Side-chain replacements in a minibinder against a Flavobacterium HU domain-containing protein

The site on this Flavobacterium HU domain-containing protein posed a problem of fit. Its helices and strands presented a broad, mostly hydrophobic surface interspersed with polar groups, which a three-helix binder of 65 residues had to cover. All structures and outcomes here were computed, so each verdict reflects a predicted interface score and not a measured affinity.

Target sequence: MAVPFTAVGRTNPSQPKNPLRYYPRATQSGVVDLEELSERVSASCSATPSDCSAVIIGLVTEISKSLDQGNIVRLGQLGSFQVSVQGTSSPSPEELTSKNISRSSIVFRPGKKLKTMLNQLKFYKKK

Starting binder sequence: SEEEFEKMGAMVFYQFAQLVARLMNEGYSLKEVEKEVRKFLKELPKDPYAYAAFIKFIKEMLGLN

Predicted starting complex, target first:
């Protein structure tokens, strides 16, 4: 499976009046949302405490599979996992190819709800 | 408080998510990522409050309650 990408035009910050240069930006084949992910995981889970570890491992498995298929994995307002690409520019969108992609990475981007919860954290030491 | 418990669960979830993303970026295979996550899960009960908060957070996120 391959991650789809598109060309995005950018100006040179040092020379903003020059013609646009085009850089690769990852897109997505589709989206696996929290509802779909939960259905896939819960199909293999019972409600026992020992099954919680199996649930968490199942979550890792399904996230990894979905990203390998070029999908964004969205966990609602908690955030998303997605592929990001870095690379070289081309003079036009038509000249941009996969050869312009020099590196890819997987990122977790926290969503608004998670950022709010994390920003409001108070820390204390449990005795 | 219940609010502090939920925030603890969110914090541990964020740590879990960052671990998964980092391992995948370092070129770990799926089996290797699973192994490292199992280590994380094995160490987490050493802090029973954080462990309970994380488990409840995961269950609520996935609708398993």
């Amino acid at each position: 499976m391959a991650v789809p990408f598109t060309a995005v035009g950018r100006t040179n910050p040092s020379q903003p009046k020059n013609p646009l240069r085009y850089y690769p930006r990852a897109t997505q084949s589709g989206v696996v949302d929290l509802e779909e992910l939960s259905e896939r995981v819960s199909a293999s889970c019972s409600a026992t405490p020992s099954d919680c570890s199996a649930v968490i491992i199942g979550l890792v498995t399904e996230i990894s599979k979905s990203l390998d298929q070029g999908n964004i994995v969205r966990l609602g307002q908690l955030g998303s996992f997605q592929v990001s690409v870095q690379g070289t520019s081309s003079p036009s969108p038509e000249e941009l190819t996969s050869k312009n992609i020099s590196r890819s990475s997987i990122v977790f981007r926290p969503g608004k709800k998670l950022k709010t919860m994390l920003n409001q954290l108070k820390f204390y030491k449990k005795k | 408080s219940e609010e502090e418990f939920e925030k603890m669960g969110a914090m541990v979830f964020y740590q879990f998510a960052q671990l998964v993303a980092r391992l995948m970026n370092e070129g770990y295979s799926l089996k290797e990522v699973e192994k490292e996550v199992r280590k994380f899960l094995k160490e987490l009960p050493k802090d029973p409050y954080a462990y309970a908060a994380f488990i409840k957070f995961i269950k609520e996120m996935l609708g398993l309650n």

1. The first candidate changed V to M at binder position 33, where valine had grazed target V60. It was superior by the score and became the best design so far. Methionine lightly touched target V60 and S64, while binder M24 gained packing against target L67. The benefit may have been indirect, although binder E34 and I58 each lost an interaction.

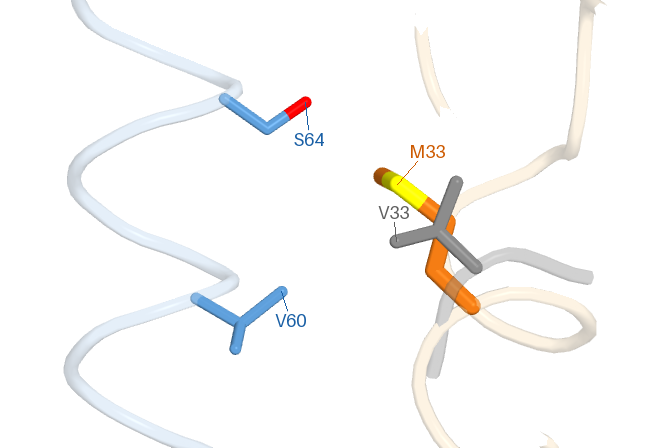
V to M at position 33 near target V60 and S64, with the old side chain gray, the new one orange and target residues blue. Dashes in these pictures mark polar contacts in a single prediction; a bond that most other predictions lack is treated as absent in the text.

2. M to H at position 24 replaced a side chain resting against target S64, L67 and I106. The replacement was predicted to be harmless but was not kept. Histidine lost target L67 and formed a hydrogen bond to target D68, perhaps an even trade.

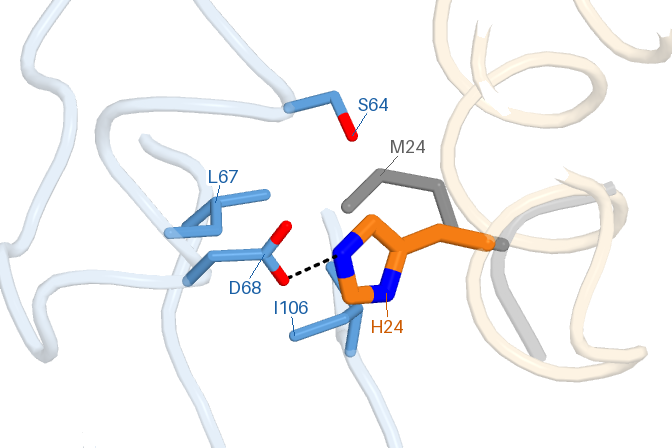
M to H at position 24, with target S64, L67, D68 and I106.

3. This candidate paired A to R at position 50, which had no lasting target contact, with F to Y at position 57, which lay against target L78 and M117. It was far inferior by the score. Arginine found no steady partner, and tyrosine retained only target L78. A hydroxyl may have suited this nonpolar patch poorly, but neither replacement was tested alone.

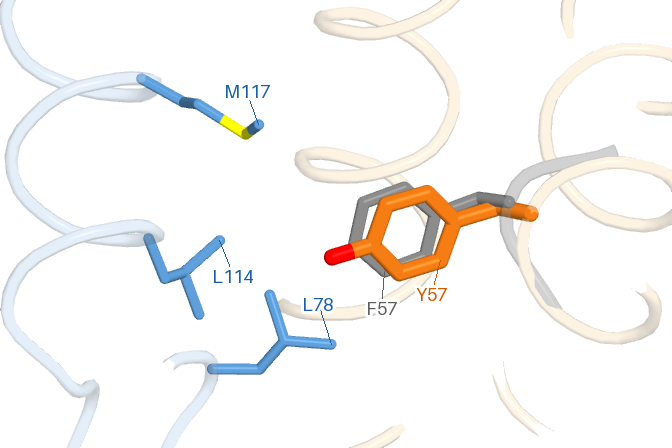
F to Y at position 57, with target L78, L114 and M117.

4. D to E at position 47 altered a loop residue without a steady target partner, while L to F at position 62 altered one that touched target S38 and made a backbone hydrogen bond with it. The pair was predicted to be very harmful. The binder could not be placed reliably, so crowding by the ring remained conjecture.

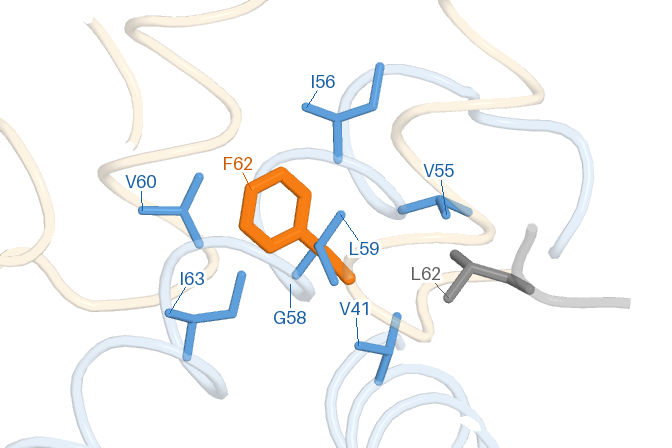
L to F at position 62, overlaid on the earlier pose, near target V41, V55, I56 and L59.

5. A to L at position 21, M to V at position 24 and M to I at position 33 came together. Binder A21 had skimmed target F81, I106 and F108, binder M24 had covered target S64, L67 and I106, and binder M33 had brushed target V60 and S64. By the score, the candidate was greatly inferior. No dependable complex emerged to show why.

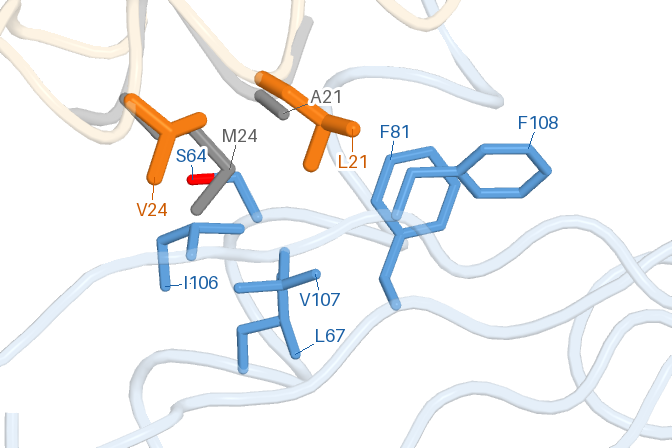
M to V at position 24 and A to L at position 21, overlaid on the earlier pose, near target S64, L67, F81, I106 and F108.

6. M to T at position 11 and E to M at position 34 replaced residues touching target L118 and I57, respectively. The combination was predicted to be harmful. Threonine scarcely reached target L118, whereas methionine covered target I57 and T61. Lost nonpolar packing on the first helix may have outweighed the gain on the second.

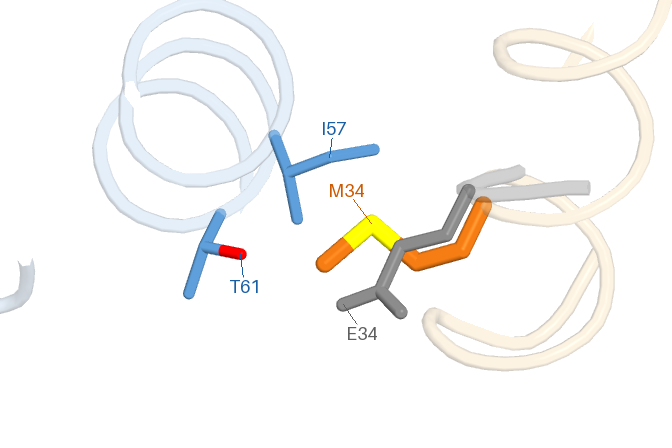
E to M at position 34, with target I57 and T61.

7. The replacements were F to I at position 13, L to Y at position 41 and F to L at position 57. The old residues had met target L75 and L114, target S53 and I56, and target L78 and M117, respectively. The score rated this candidate far inferior. Isoleucine touched only target L78, tyrosine added target C52, and leucine had no stable contact. Removing both phenylalanines may have underfilled their shared patch.

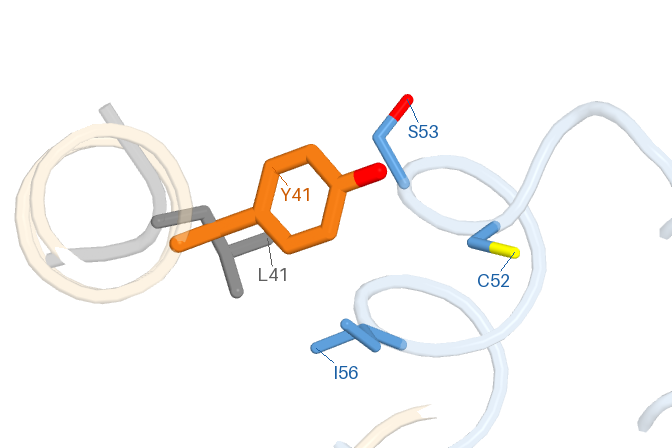
L to Y at position 41, with target C52, S53 and I56.

8. K to Y at position 7 accompanied A to L at position 17. Lysine had hydrogen-bonded to target Q120 and leaned on it and L121, while alanine had faced target F81 and F108. Together they were predicted to be strongly harmful. Tyrosine kept the hydrogen bond and met target M117, and leucine added target L75. Binder V20 lost its packing on target F81, possibly because leucine crowded the strand surface.

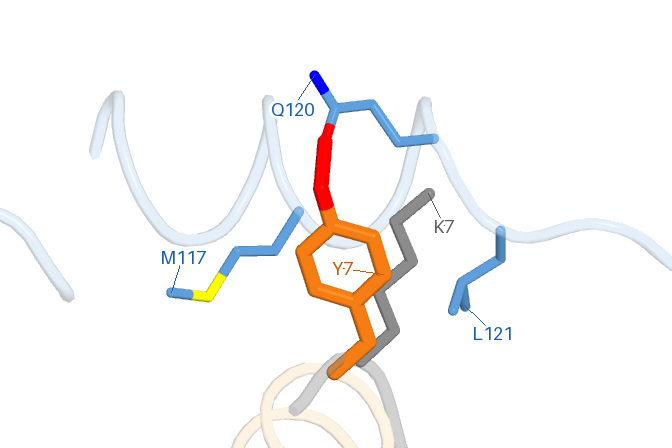
K to Y at position 7, with target M117, Q120 and L121.

9. A to L at position 10, beside target M117, was combined with A to P at position 17, beside target F81 and F108. The result was inferior by the score. Both positions kept their partners, but the binder shifted, its Y14 losing target F108 and P110 and its F16 losing target L59. Proline, which lacks a backbone amide hydrogen, may have distorted the first helix.

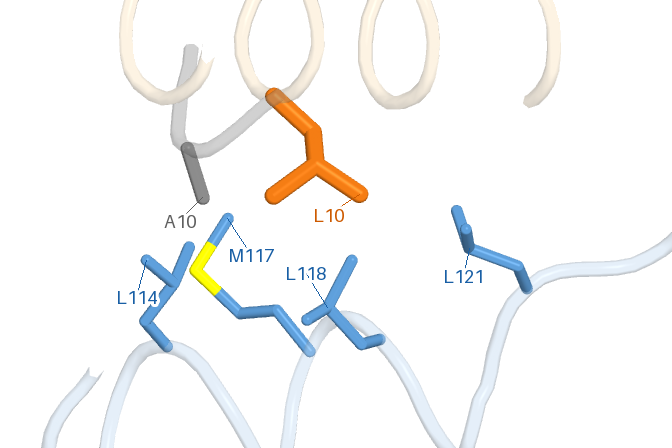
A to L at position 10, with target L114, M117, L118 and L121.

10. F to V at position 13 replaced the ring lying on target L75 and L114, and D to N at position 47 neutralized a loop residue with no regular target contact. This was predicted to be harmful. Valine only grazed target L78, and asparagine stayed disengaged, suggesting that valine was too short for the leucine patch.

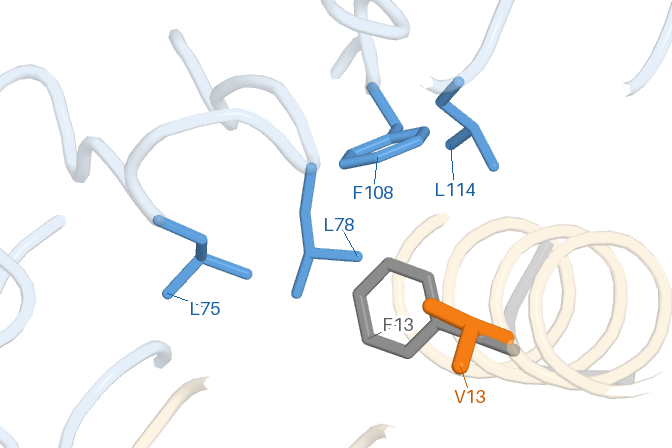
F to V at position 13, with target L75, L78, F108 and L114.

11. A to L at position 10 returned, now with P to K at position 45. Alanine had touched target M117, and proline had lacked a steady partner. The pair was predicted to be helpful and was carried forward. Leucine spanned target K113, L114 and M117, lysine brushed target S53, and binder E6 gained a salt bridge to target K113. Fuller coverage of that target helix was a plausible cause, though removing a helical proline could also have mattered.

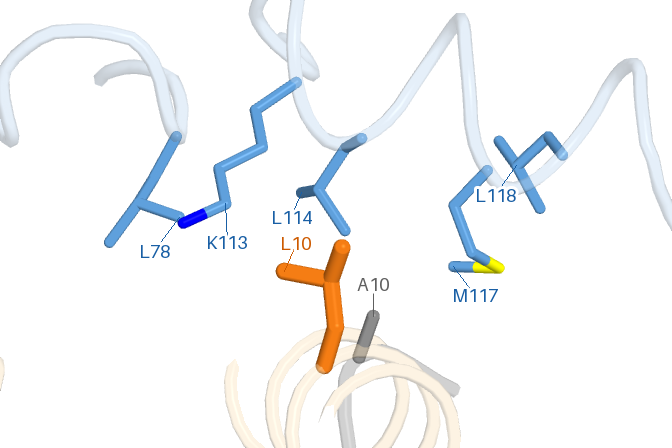
A to L at position 10, with target L78, K113, L114, M117 and L118.

12. F to K at position 13 and F to L at position 57 replaced rings that both touched target L78, the former also reaching target L75. Against the best design so far, the candidate was far inferior by the score. Lysine kept only target L78, leucine made no persistent contact, and binder L10, Y14 and F16 each lost packing. Placing a charge among leucines was probably costly.

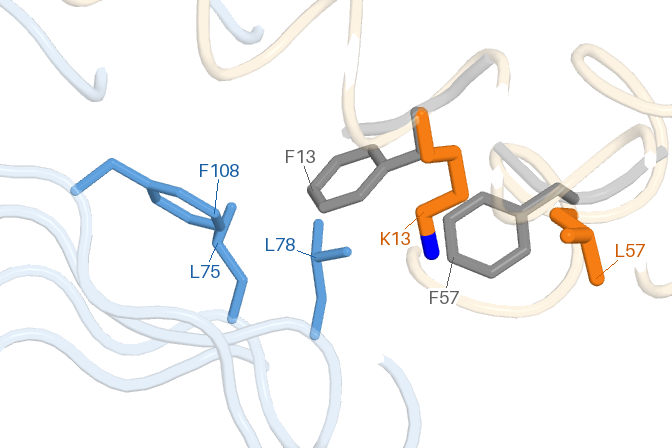
F to K at position 13 and F to L at position 57, with target L75, L78 and F108.

13. This candidate combined N to H at position 25, L to K at position 30 and I to V at position 58. Asparagine had lain along target S105 and I106, hydrogen-bonding to the latter's backbone, while leucine had met target T61 and isoleucine target I56. The set was predicted to be severely harmful. Without a trustworthy binding arrangement, loss of that hydrogen bond was only one possible explanation.

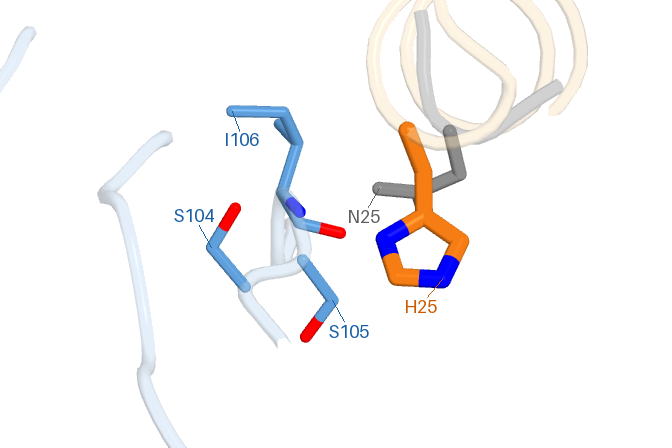
N to H at position 25, overlaid on the earlier pose, with target S104, S105 and I106.

14. M to I at position 11, A to V at position 17 and F to L at position 57 changed residues touching target M117 and L121, target F108, and target L78, respectively. Superior by the score, this became the best design so far. Isoleucine kept target M117, valine reached target F81 and F108, and leucine skimmed target L78. Binder F13 traded target L75 for L114. Valine may have filled space without crowding, but its contribution was not isolated.

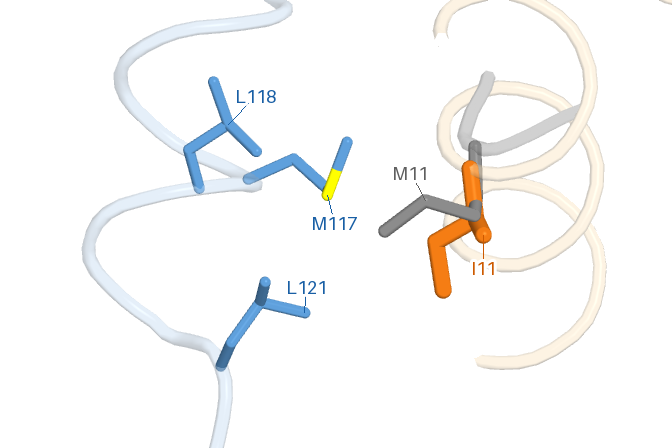
M to I at position 11, with target M117, L118 and L121.

15. R to L at position 38, which rested on target I57, came with I to N at position 58, which lightly touched target V55, I56 and L59. The candidate was about level by the score and was set aside. Leucine retained target I57 and asparagine met target I56, suggesting that arginine had mainly supplied nonpolar contact.

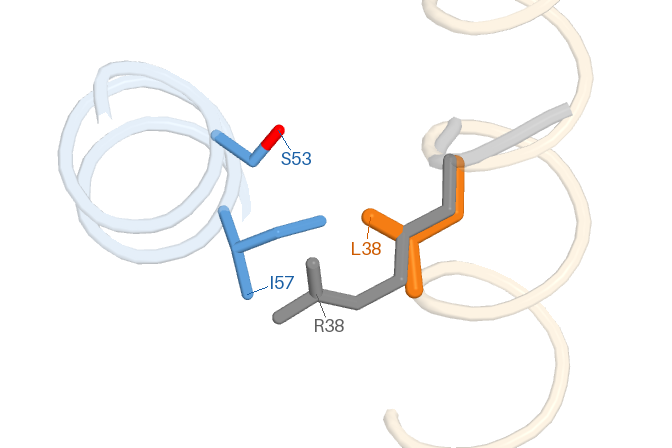
R to L at position 38, with target S53 and I57.

16. L to Y at position 64 changed a loop residue lying against target V55. It was predicted to be harmless and was not adopted. Tyrosine preserved that contact and added hydrogen bonds to the backbone of target S38 and S42, which perhaps only repaid the cost of displacing water.

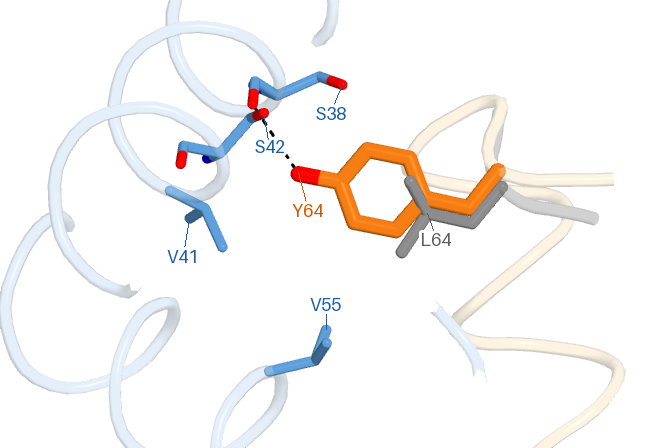
L to Y at position 64, with target S38, V41, S42 and V55.

17. K to L at position 7 replaced a lysine that by then only brushed target M117 and Q120. The score was essentially unchanged, and lysine stayed. Leucine settled against target M117, possibly too near the interface edge to matter.

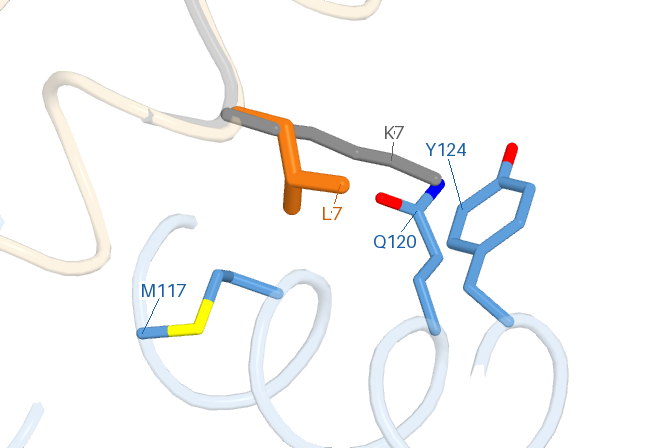
K to L at position 7, with target M117, Q120 and Y124.

Candidate 14 was the overall best, far superior to the start by the score and with a confidently predicted interface. It carried the binder replacements L10, I11, V17, M33, K45 and L57.

Final binder sequence: SEEEFEKMGLIVFYQFVQLVARLMNEGYSLKEMEKEVRKFLKELKKDPYAYAAFIKLIKEMLGLN

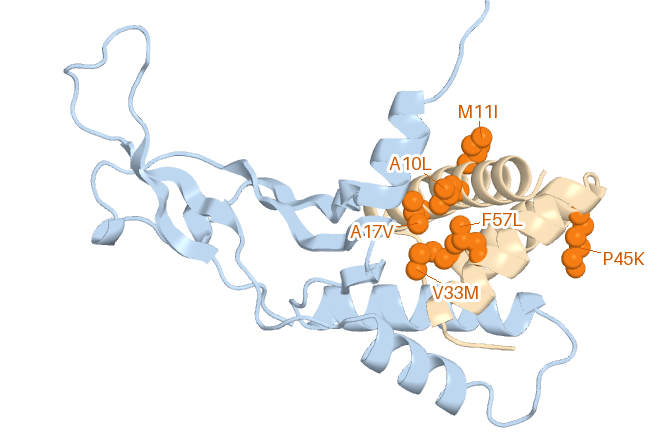
The final complex, with the target pale blue, the binder pale orange and side chains differing from the start as orange spheres.

The predictions favored a continuous hydrophobic face on the binder's first helix. Aliphatic residues at positions 10 and 11 covered target M117, aromatic rings at 13 and 14 met target L78, F108, L114 and L118, and F at 16 met target I56 and V60. Compact valines at 17 and 20 faced target F81, a flexible M at 24 reached target L67 and I106, and N at 25 hydrogen-bonded to the strand backbone. Binder V37, L41, F54, M61 and L62 extended the nonpolar cover over the target's helices, while positions 7, 38, 58 and 64 tolerated some changes in chemistry.

The predictions disfavored candidates with smaller or charged residues at position 13, T at 11, L or P at 17, Y at 57 or F at 62, as well as the combined changes around 21, 24 and 25. Each of these came with other replacements, so the individual cautions remained inferences.